An arginine projects from a loop at one end of the binding site on the target, a DUF3168 domain-containing protein. From there the site runs across several strands to a valine-rich stretch flanked by prolines. The binder was a 75-residue minibinder with two helices. All structures and binding effects described here were predicted from computer models, not measured.

Target sequence: MSHPLPDLQKLVIDYLNRPGIVQGLEGELAGTTVGGVRPSTEEDPHPYVLVLATGGPGQHDRVLYTAQITIDSYAPTSWWAGELARRVGDAVHALPSADGPVAVVQSPAPAELPDPDTDLRRYTATYQVTAKLGVAA

Starting binder sequence: SEEQEEYIEQLREDEEYVMEQTREMFDNAIEQYRRRNPDDPDLDRRIRLAREREREQLAYLQVFFDDLLAEARAS

Predicted structure:
Amino acid sequence: MSHPLPDLQKLVIDYLNRPGIVQGLEGELAGTTVGGVRPSTEEDPHPYVLVLATGGPGQHDRVLYTAQITIDSYAPTSWWAGELARRVGDAVHALPSADGPVAVVQSPAPAELPDPDTDLRRYTATYQVTAKLGVAA
Amino acid sequence: SEEQEEYIEQLREDEEYVMEQTREMFDNAIEQYRRRNPDDPDLDRRIRLAREREREQLAYLQVFFDDLLAEARAS
Repeated sequence: MSHPLPDLQKLVIDYLNRPGIVQGLEGELAGTTVGGVRPSTEEDPHPYVLVLATGGPGQHDRVLYTAQITIDSYAPTSWWAGELARRVGDAVHALPSADGPVAVVQSPAPAELPDPDTDLRRYTATYQVTAKLGVAA
Repeated sequence: SEEQEEYIEQLREDEEYVMEQTREMFDNAIEQYRRRNPDDPDLDRRIRLAREREREQLAYLQVFFDDLLAEARAS
């Protein structure tokens, strides 16, 4: 049986949707959702986390998988967007791997990048995730 | 063994690749920030902090690869 290449976007989205990450946040971050597409702009705005596979090297015919993911955290204020981004970043750095250790590197990002398509504030971060493709030895 | 030595060689190639991709990621992020914020009075400071972060991340990756290589050699 051949194994498909990991869909890192889906993996991160599924992981962030596990209980205890953003699910069940209270107060200003209540109702935060995580997905790969922006919520409709015609609904009441709520905090959300947008996960995009933004490139990187892809896989090689070697023993590791490396990909780049950009995660945008949206919230009503700059402070709450930053807090959401910090919580998401902590979770991404703890990303589990079935086949062994995972290295996660975060690029520098501005504290905030305005998004003209919404009234919410956006905090963006880009991660490089490196993991084993499987046990070879 | 020959299989072990091939695995180690592939790990070293992956290490070089990941280190270079990491440096490129930081270069791209800094260039993008500079282009979007040419009048930021803190621009030089933010770039210095980003380069410091880059050095820390490369050091972190070095430990990650050193551990993988040590594990491979011990097998």

Each variant was made from, and compared with, the best design so far. Substitutions always refer to the binder.

The first variant combined Glu13Leu, Tyr17Asp and Phe64Trp. Glu13 had touched target Arg62, Tyr17 target Pro57, and Phe64 target Pro101, Val102 and Ala103. Given these substitutions, the model expected improved binding, and all were kept. Leu13 stayed against Arg62, Asp17 formed a salt bridge with it, and the larger Trp64 also reached target Leu64 and Thr130. Charge pairing or fuller packing could have explained the gain.

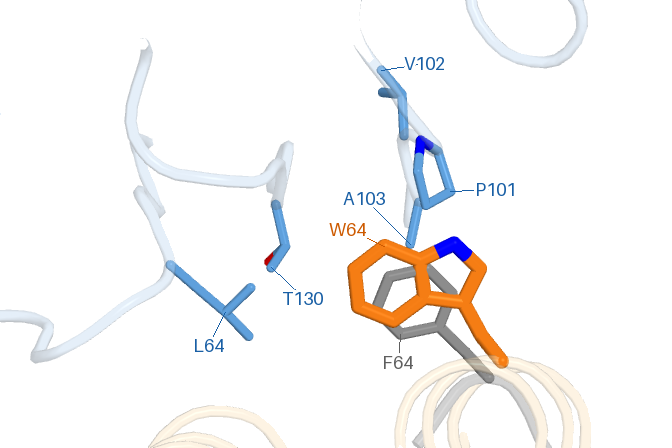
Phe64Trp beside target Leu64, Pro101, Val102, Ala103 and Thr130, with the old side chain gray, the new one orange and target residues blue. Dashes in these pictures mark polar contacts in a single prediction; a bond that most other predictions lack is treated as absent in the text.

Arg53Gln and Gln57Ser came next, in the second helix. Arg53 had no stable contact, while Gln57 lay against target Val105 and hydrogen-bonded to the backbone of target Gln106. The binder's predicted hold was stronger, and both were carried forward. Gln53 took over the backbone bond and met target Pro108, while Ser57 stayed against Val105. Moving the glutamine one helical turn may have placed it better.

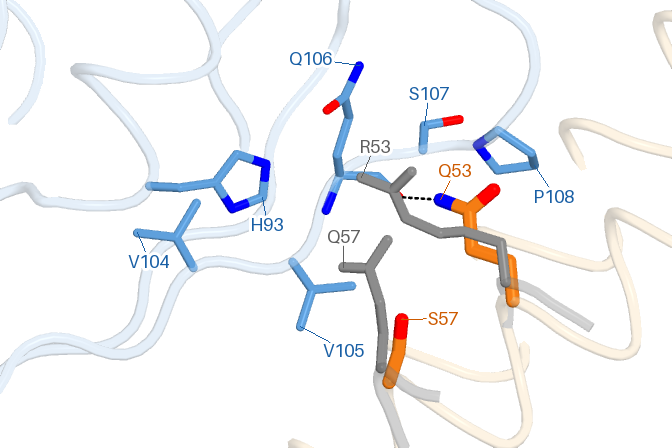
Arg53Gln and Gln57Ser near target Val105, Gln106 and Pro108.

Ser57Lys and Leu61Arg replaced two residues resting on target Val105. Predicted binding was greatly impaired. Arg61 gained hydrogen bonds to target Gln128 and Thr130, but binder Gln53 and Tyr60 lost theirs to the target backbone. Long, charged side chains probably crowded this hydrophobic surface.

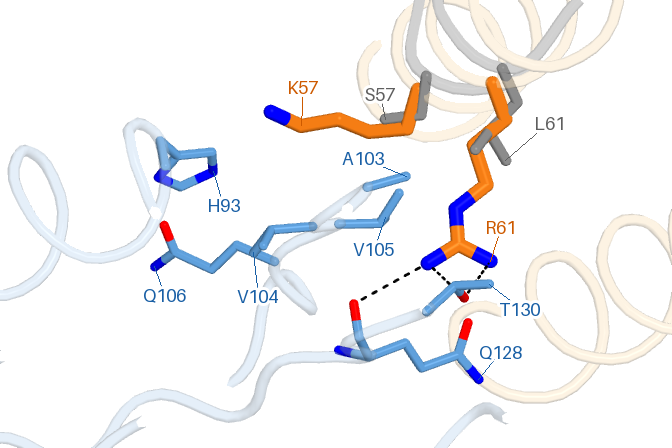
Ser57Lys and Leu61Arg near target Val105, Gln128 and Thr130.

Leu13Arg and Glu71Ala altered a residue lying against target Arg62 and another that grazed target Lys132. The model expected essentially unaltered binding. Arg13 only brushed Arg62, Ala71 made no lasting contact, and binder Asp14 lost its bond to the Arg62 backbone. Neither substituted position appeared critical.

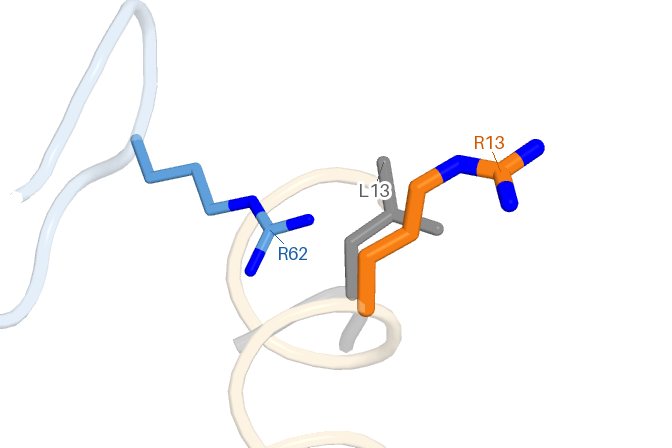
Leu13Arg beside target Arg62.

Leu13Glu and Trp64Phe restored two starting residues, where leucine had met target Arg62 and tryptophan the patch around target Val102. The computed hold was about the same. Glu13 formed a salt bridge with Arg62, and Phe64 kept the patch except for target Leu64. This hinted that Asp17 accounted for the first variant's gain, although the two reversions might have offset each other.

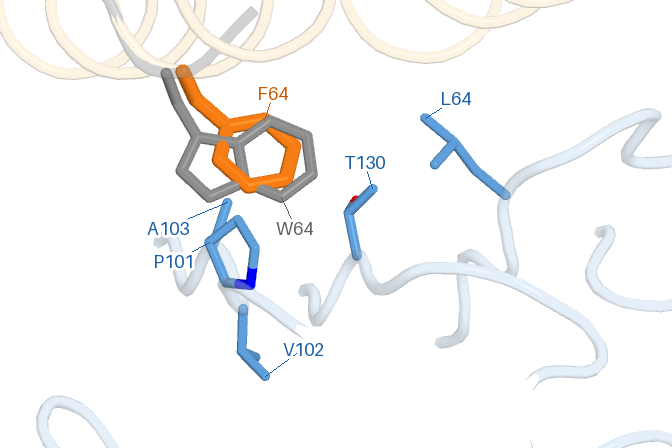
Trp64Phe near target Leu64, Pro101, Val102, Ala103 and Thr130.

Glu5Arg and Gln10Leu followed. Glu5 had no stable target contact, whereas Gln10 touched target Arg62 and Val63. Predicted binding was roughly unchanged. Arg5 also stayed clear of the target and Leu10 kept the same partners, so added hydrophobicity there seemed to offer little.

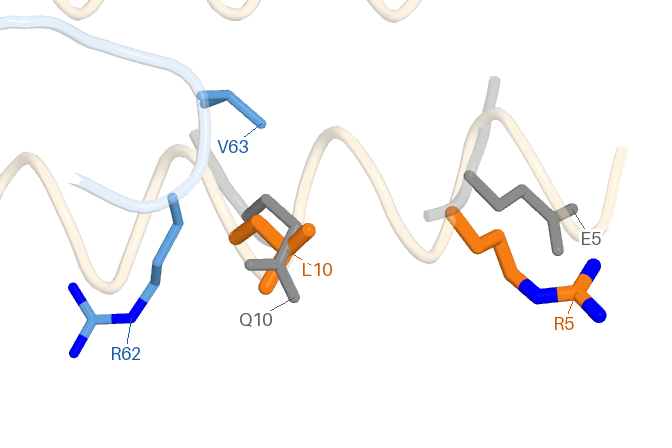
Glu5Arg and Gln10Leu, with target Arg62 and Val63.

Another variant carried Met25Ala, Ala50Ser and Leu61Met. Met25 had spanned target Val105, Ser107 and Gln128, Ala50 had met target Pro108, and Leu61 had covered Val105. The model expected sharply diminished binding. Ala25 scarcely reached Gln128 and Ser50 lost Pro108, although Met61 added target Ala103. Binder Phe26 and Tyr60 also lost contacts, suggesting a general loosening that could not be assigned to one substitution.

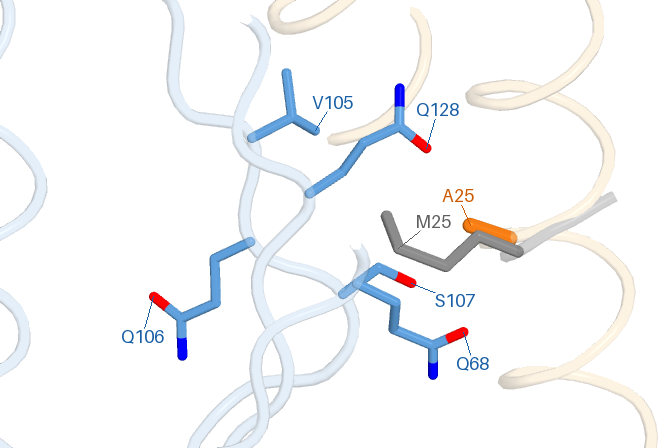
Met25Ala near target Val105, Ser107 and Gln128.

Asp14Pro, Asp17Ala and Leu68Phe were then combined. Both aspartates had formed salt bridges with target Arg62, despite lying near the like-charged target Asp61. Asp14 also hydrogen-bonded to the target backbone from Arg62 to Leu64, and Leu68 touched target Pro101. The predicted hold was much weaker. The salt bridges and backbone bonds disappeared, binder Gln10 and Leu13 lost their contacts with the loop, and Phe68 met target Lys132 instead of Pro101. Loss of the acidic anchor was a likely cause, and proline may also have distorted the helix.

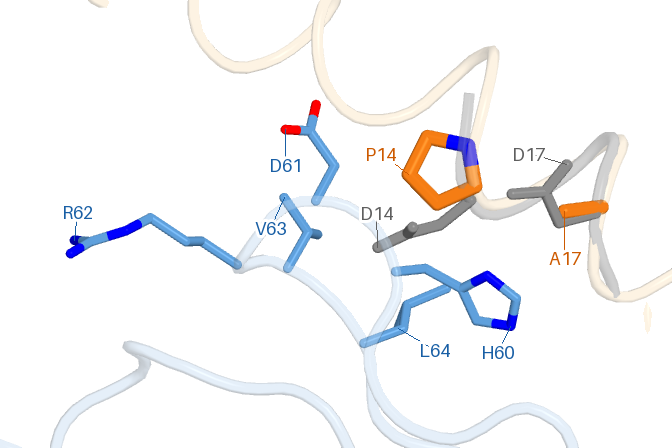
Asp14Pro and Asp17Ala beside the target segment from His60 to Leu64.

Leu11Ala alone shortened a side chain that lay against target Val63 and Leu64. Binding was computed to be about the same. Ala11 barely reached Val63, so the leucine's packing apparently contributed little.

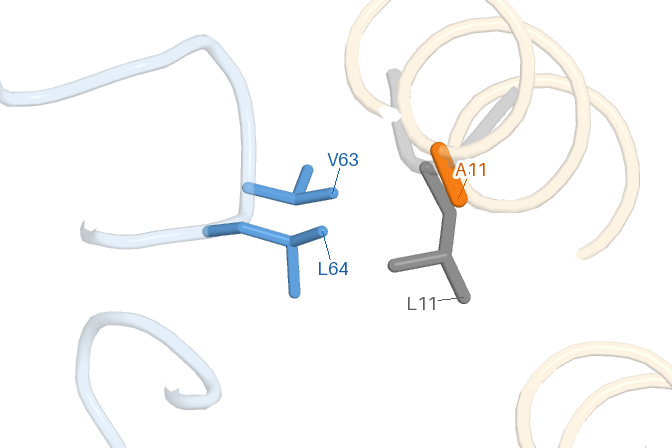
Leu11Ala near target Val63 and Leu64.

Asp17Phe, Gln53Pro and Leu61Phe replaced, respectively, a salt bridge to target Arg62, a backbone bond to target Gln106 and a contact with target Val105. The model expected far poorer binding, but could not place the binder reliably, so the new contacts were unknown. Lost polar bonds, a proline within a helix and excess bulk were all possible causes.

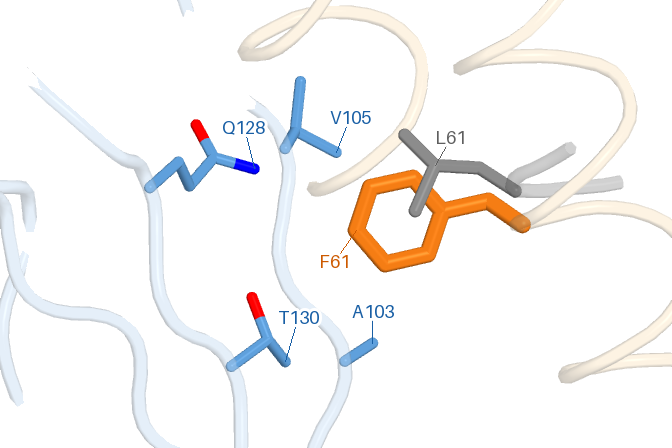
Leu61Phe near target Ala103, Val105, Gln128 and Thr130.

Tyr7Trp enlarged an aromatic residue resting on target Val63. The predicted hold was essentially unchanged. Trp7 met the same valine and found no further partner for its larger ring.

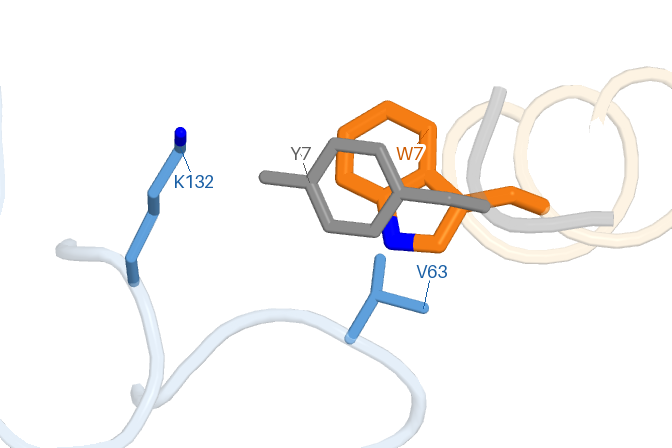
Tyr7Trp near target Val63 and Lys132.

Arg12Glu reversed the charge of a residue with no persistent target contact. Predicted binding remained about level. Glu12 likewise stayed out of the interface, which probably explained the tolerance.

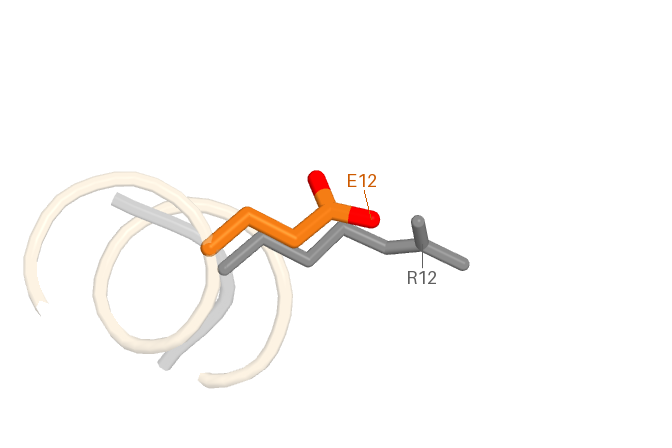
Arg12Glu, with no target residue close enough to be drawn.

Gln21Met replaced a side chain that only skimmed target Asp61, Thr66 and Gln128. Given this substitution, the model expected improved binding, and it was retained. Met21 settled against target Pro57 and Thr66. A flexible, nonpolar side chain evidently suited the proline ring and threonine better than an amide did.

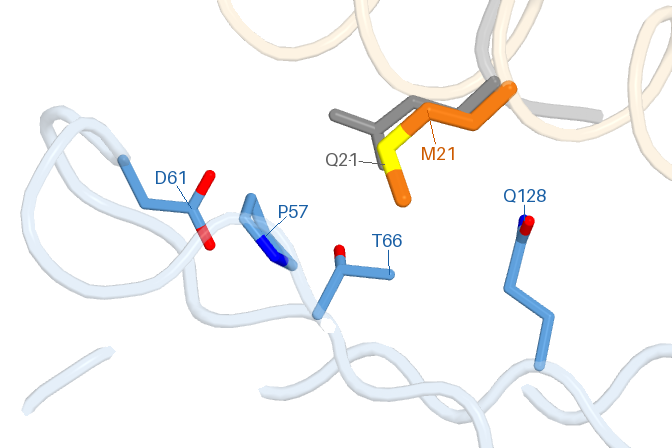
Gln21Met near target Pro57, Asp61, Thr66 and Gln128.

Trp64His altered the residue that covered target Leu64, Pro101, Val102, Ala103 and Thr130 and hydrogen-bonded to the Val102 backbone. The computed hold was weaker. His64 made only a glancing contact with Val102, and binder Met21 lost target Pro57. Since phenylalanine had been tolerated, histidine was probably too small and polar for this patch.

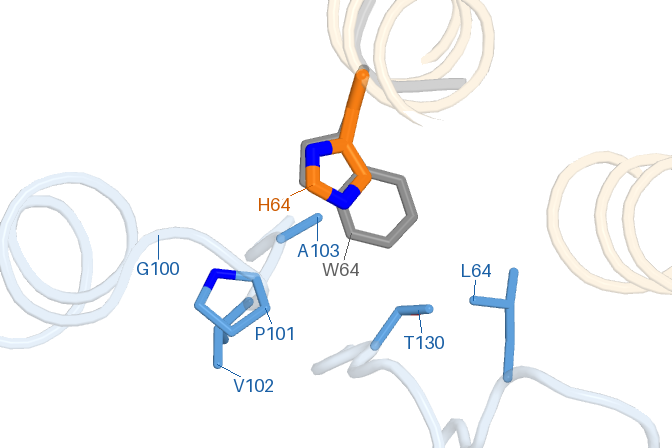
Trp64His near target Leu64, Pro101, Val102, Ala103 and Thr130.

Phe26Trp was paired with Glu71Ser. Phe26 had lain against target Val105 and Pro108, while Glu71 had no stable contact in this design. Predicted binding was severely impaired. Trp26 exchanged Val105 for target Ser107, binder Ala50 lost Pro108, and binder Gln53 lost its backbone bond. Ser71 remained off the target, so crowding by the larger ring was the likelier cause, though it was not tested alone.

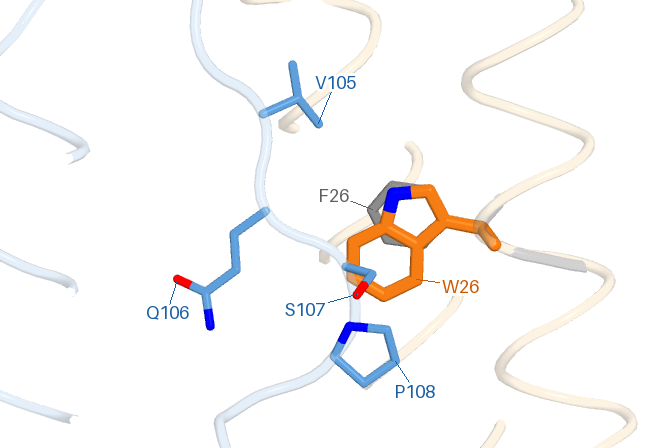
Phe26Trp near target Val105, Ser107 and Pro108.

Tyr7Gln, Val18Ala and Met25Leu all fell in the first helix. Tyr7 had touched target Val63, Val18 had grazed target Thr66, Gln128 and Thr130, and Met25 had met target Val105, Ser107 and Gln128. The model expected greatly diminished binding and gave no trustworthy pose. Contacts therefore could not explain the result, although both variants lacking Met25 fared poorly.

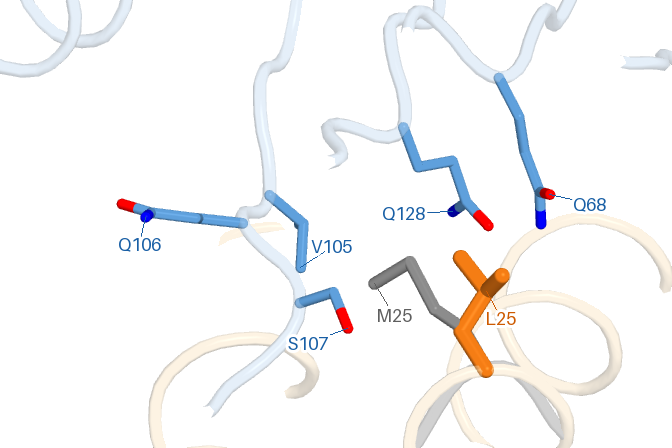
Met25Leu, overlaid on the earlier design's pose, near target Val105, Ser107 and Gln128.

Leu61Ser placed a small polar residue where leucine had covered target Val105. The binder's predicted hold was weaker. Ser61 hardly reached the valine, and because this substitution was made alone, it supported a role for hydrophobic packing there.

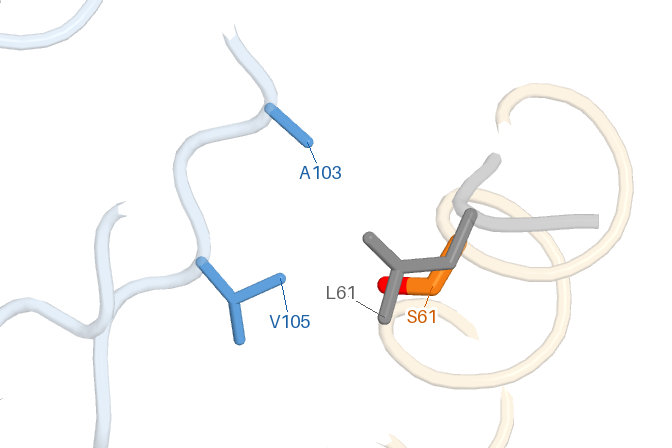
Leu61Ser near target Ala103 and Val105.

The best design overall was the one obtained with Gln21Met, which also carried Glu13Leu, Tyr17Asp, Arg53Gln, Gln57Ser and Phe64Trp. Its predicted binding was far better than that of the starting design, and its interface was modelled with confidence.

Final binder sequence: SEEQEEYIEQLRLDEEDVMEMTREMFDNAIEQYRRRNPDDPDLDRRIRLAREQERESLAYLQVWFDDLLAEARAS

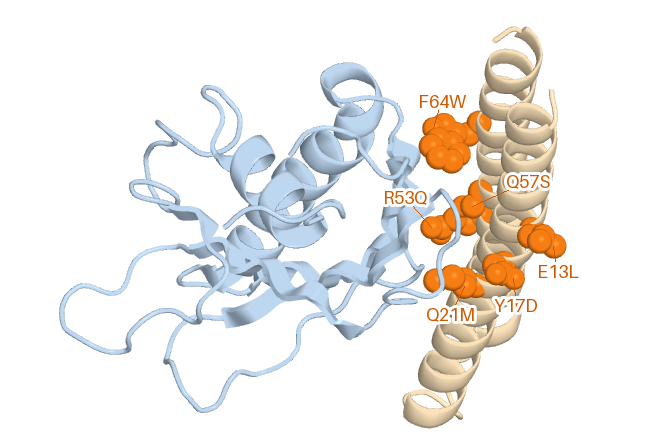
The final complex, with the target pale blue, the binder pale orange and side chains that differ from the start as orange spheres.

At the target's Arg62 loop, the predictions favored aspartates at binder positions 14 and 17, pairing with the arginine and, for Asp14, with the backbone. Along the strands they favored nonpolar cover: binder Met21 on target Pro57 and Thr66, binder Met25, Phe26 and Leu61 around target Val105, and binder tryptophan or phenylalanine at position 64 over target Pro101 to Ala103. Binder Gln53 and Tyr60 supplied hydrogen bonds to the target backbone on either side of Val105, with a small serine at binder position 57 between them. Binder positions 5, 7 and 10 to 13 tolerated some change without predicted gain.

The clearest things to avoid were serine at binder position 61 and histidine at 64. Combined variants also argued, less directly, against removing the aspartates or Met25, enlarging Phe26, introducing proline into the helices, and placing long, charged side chains against target Val105.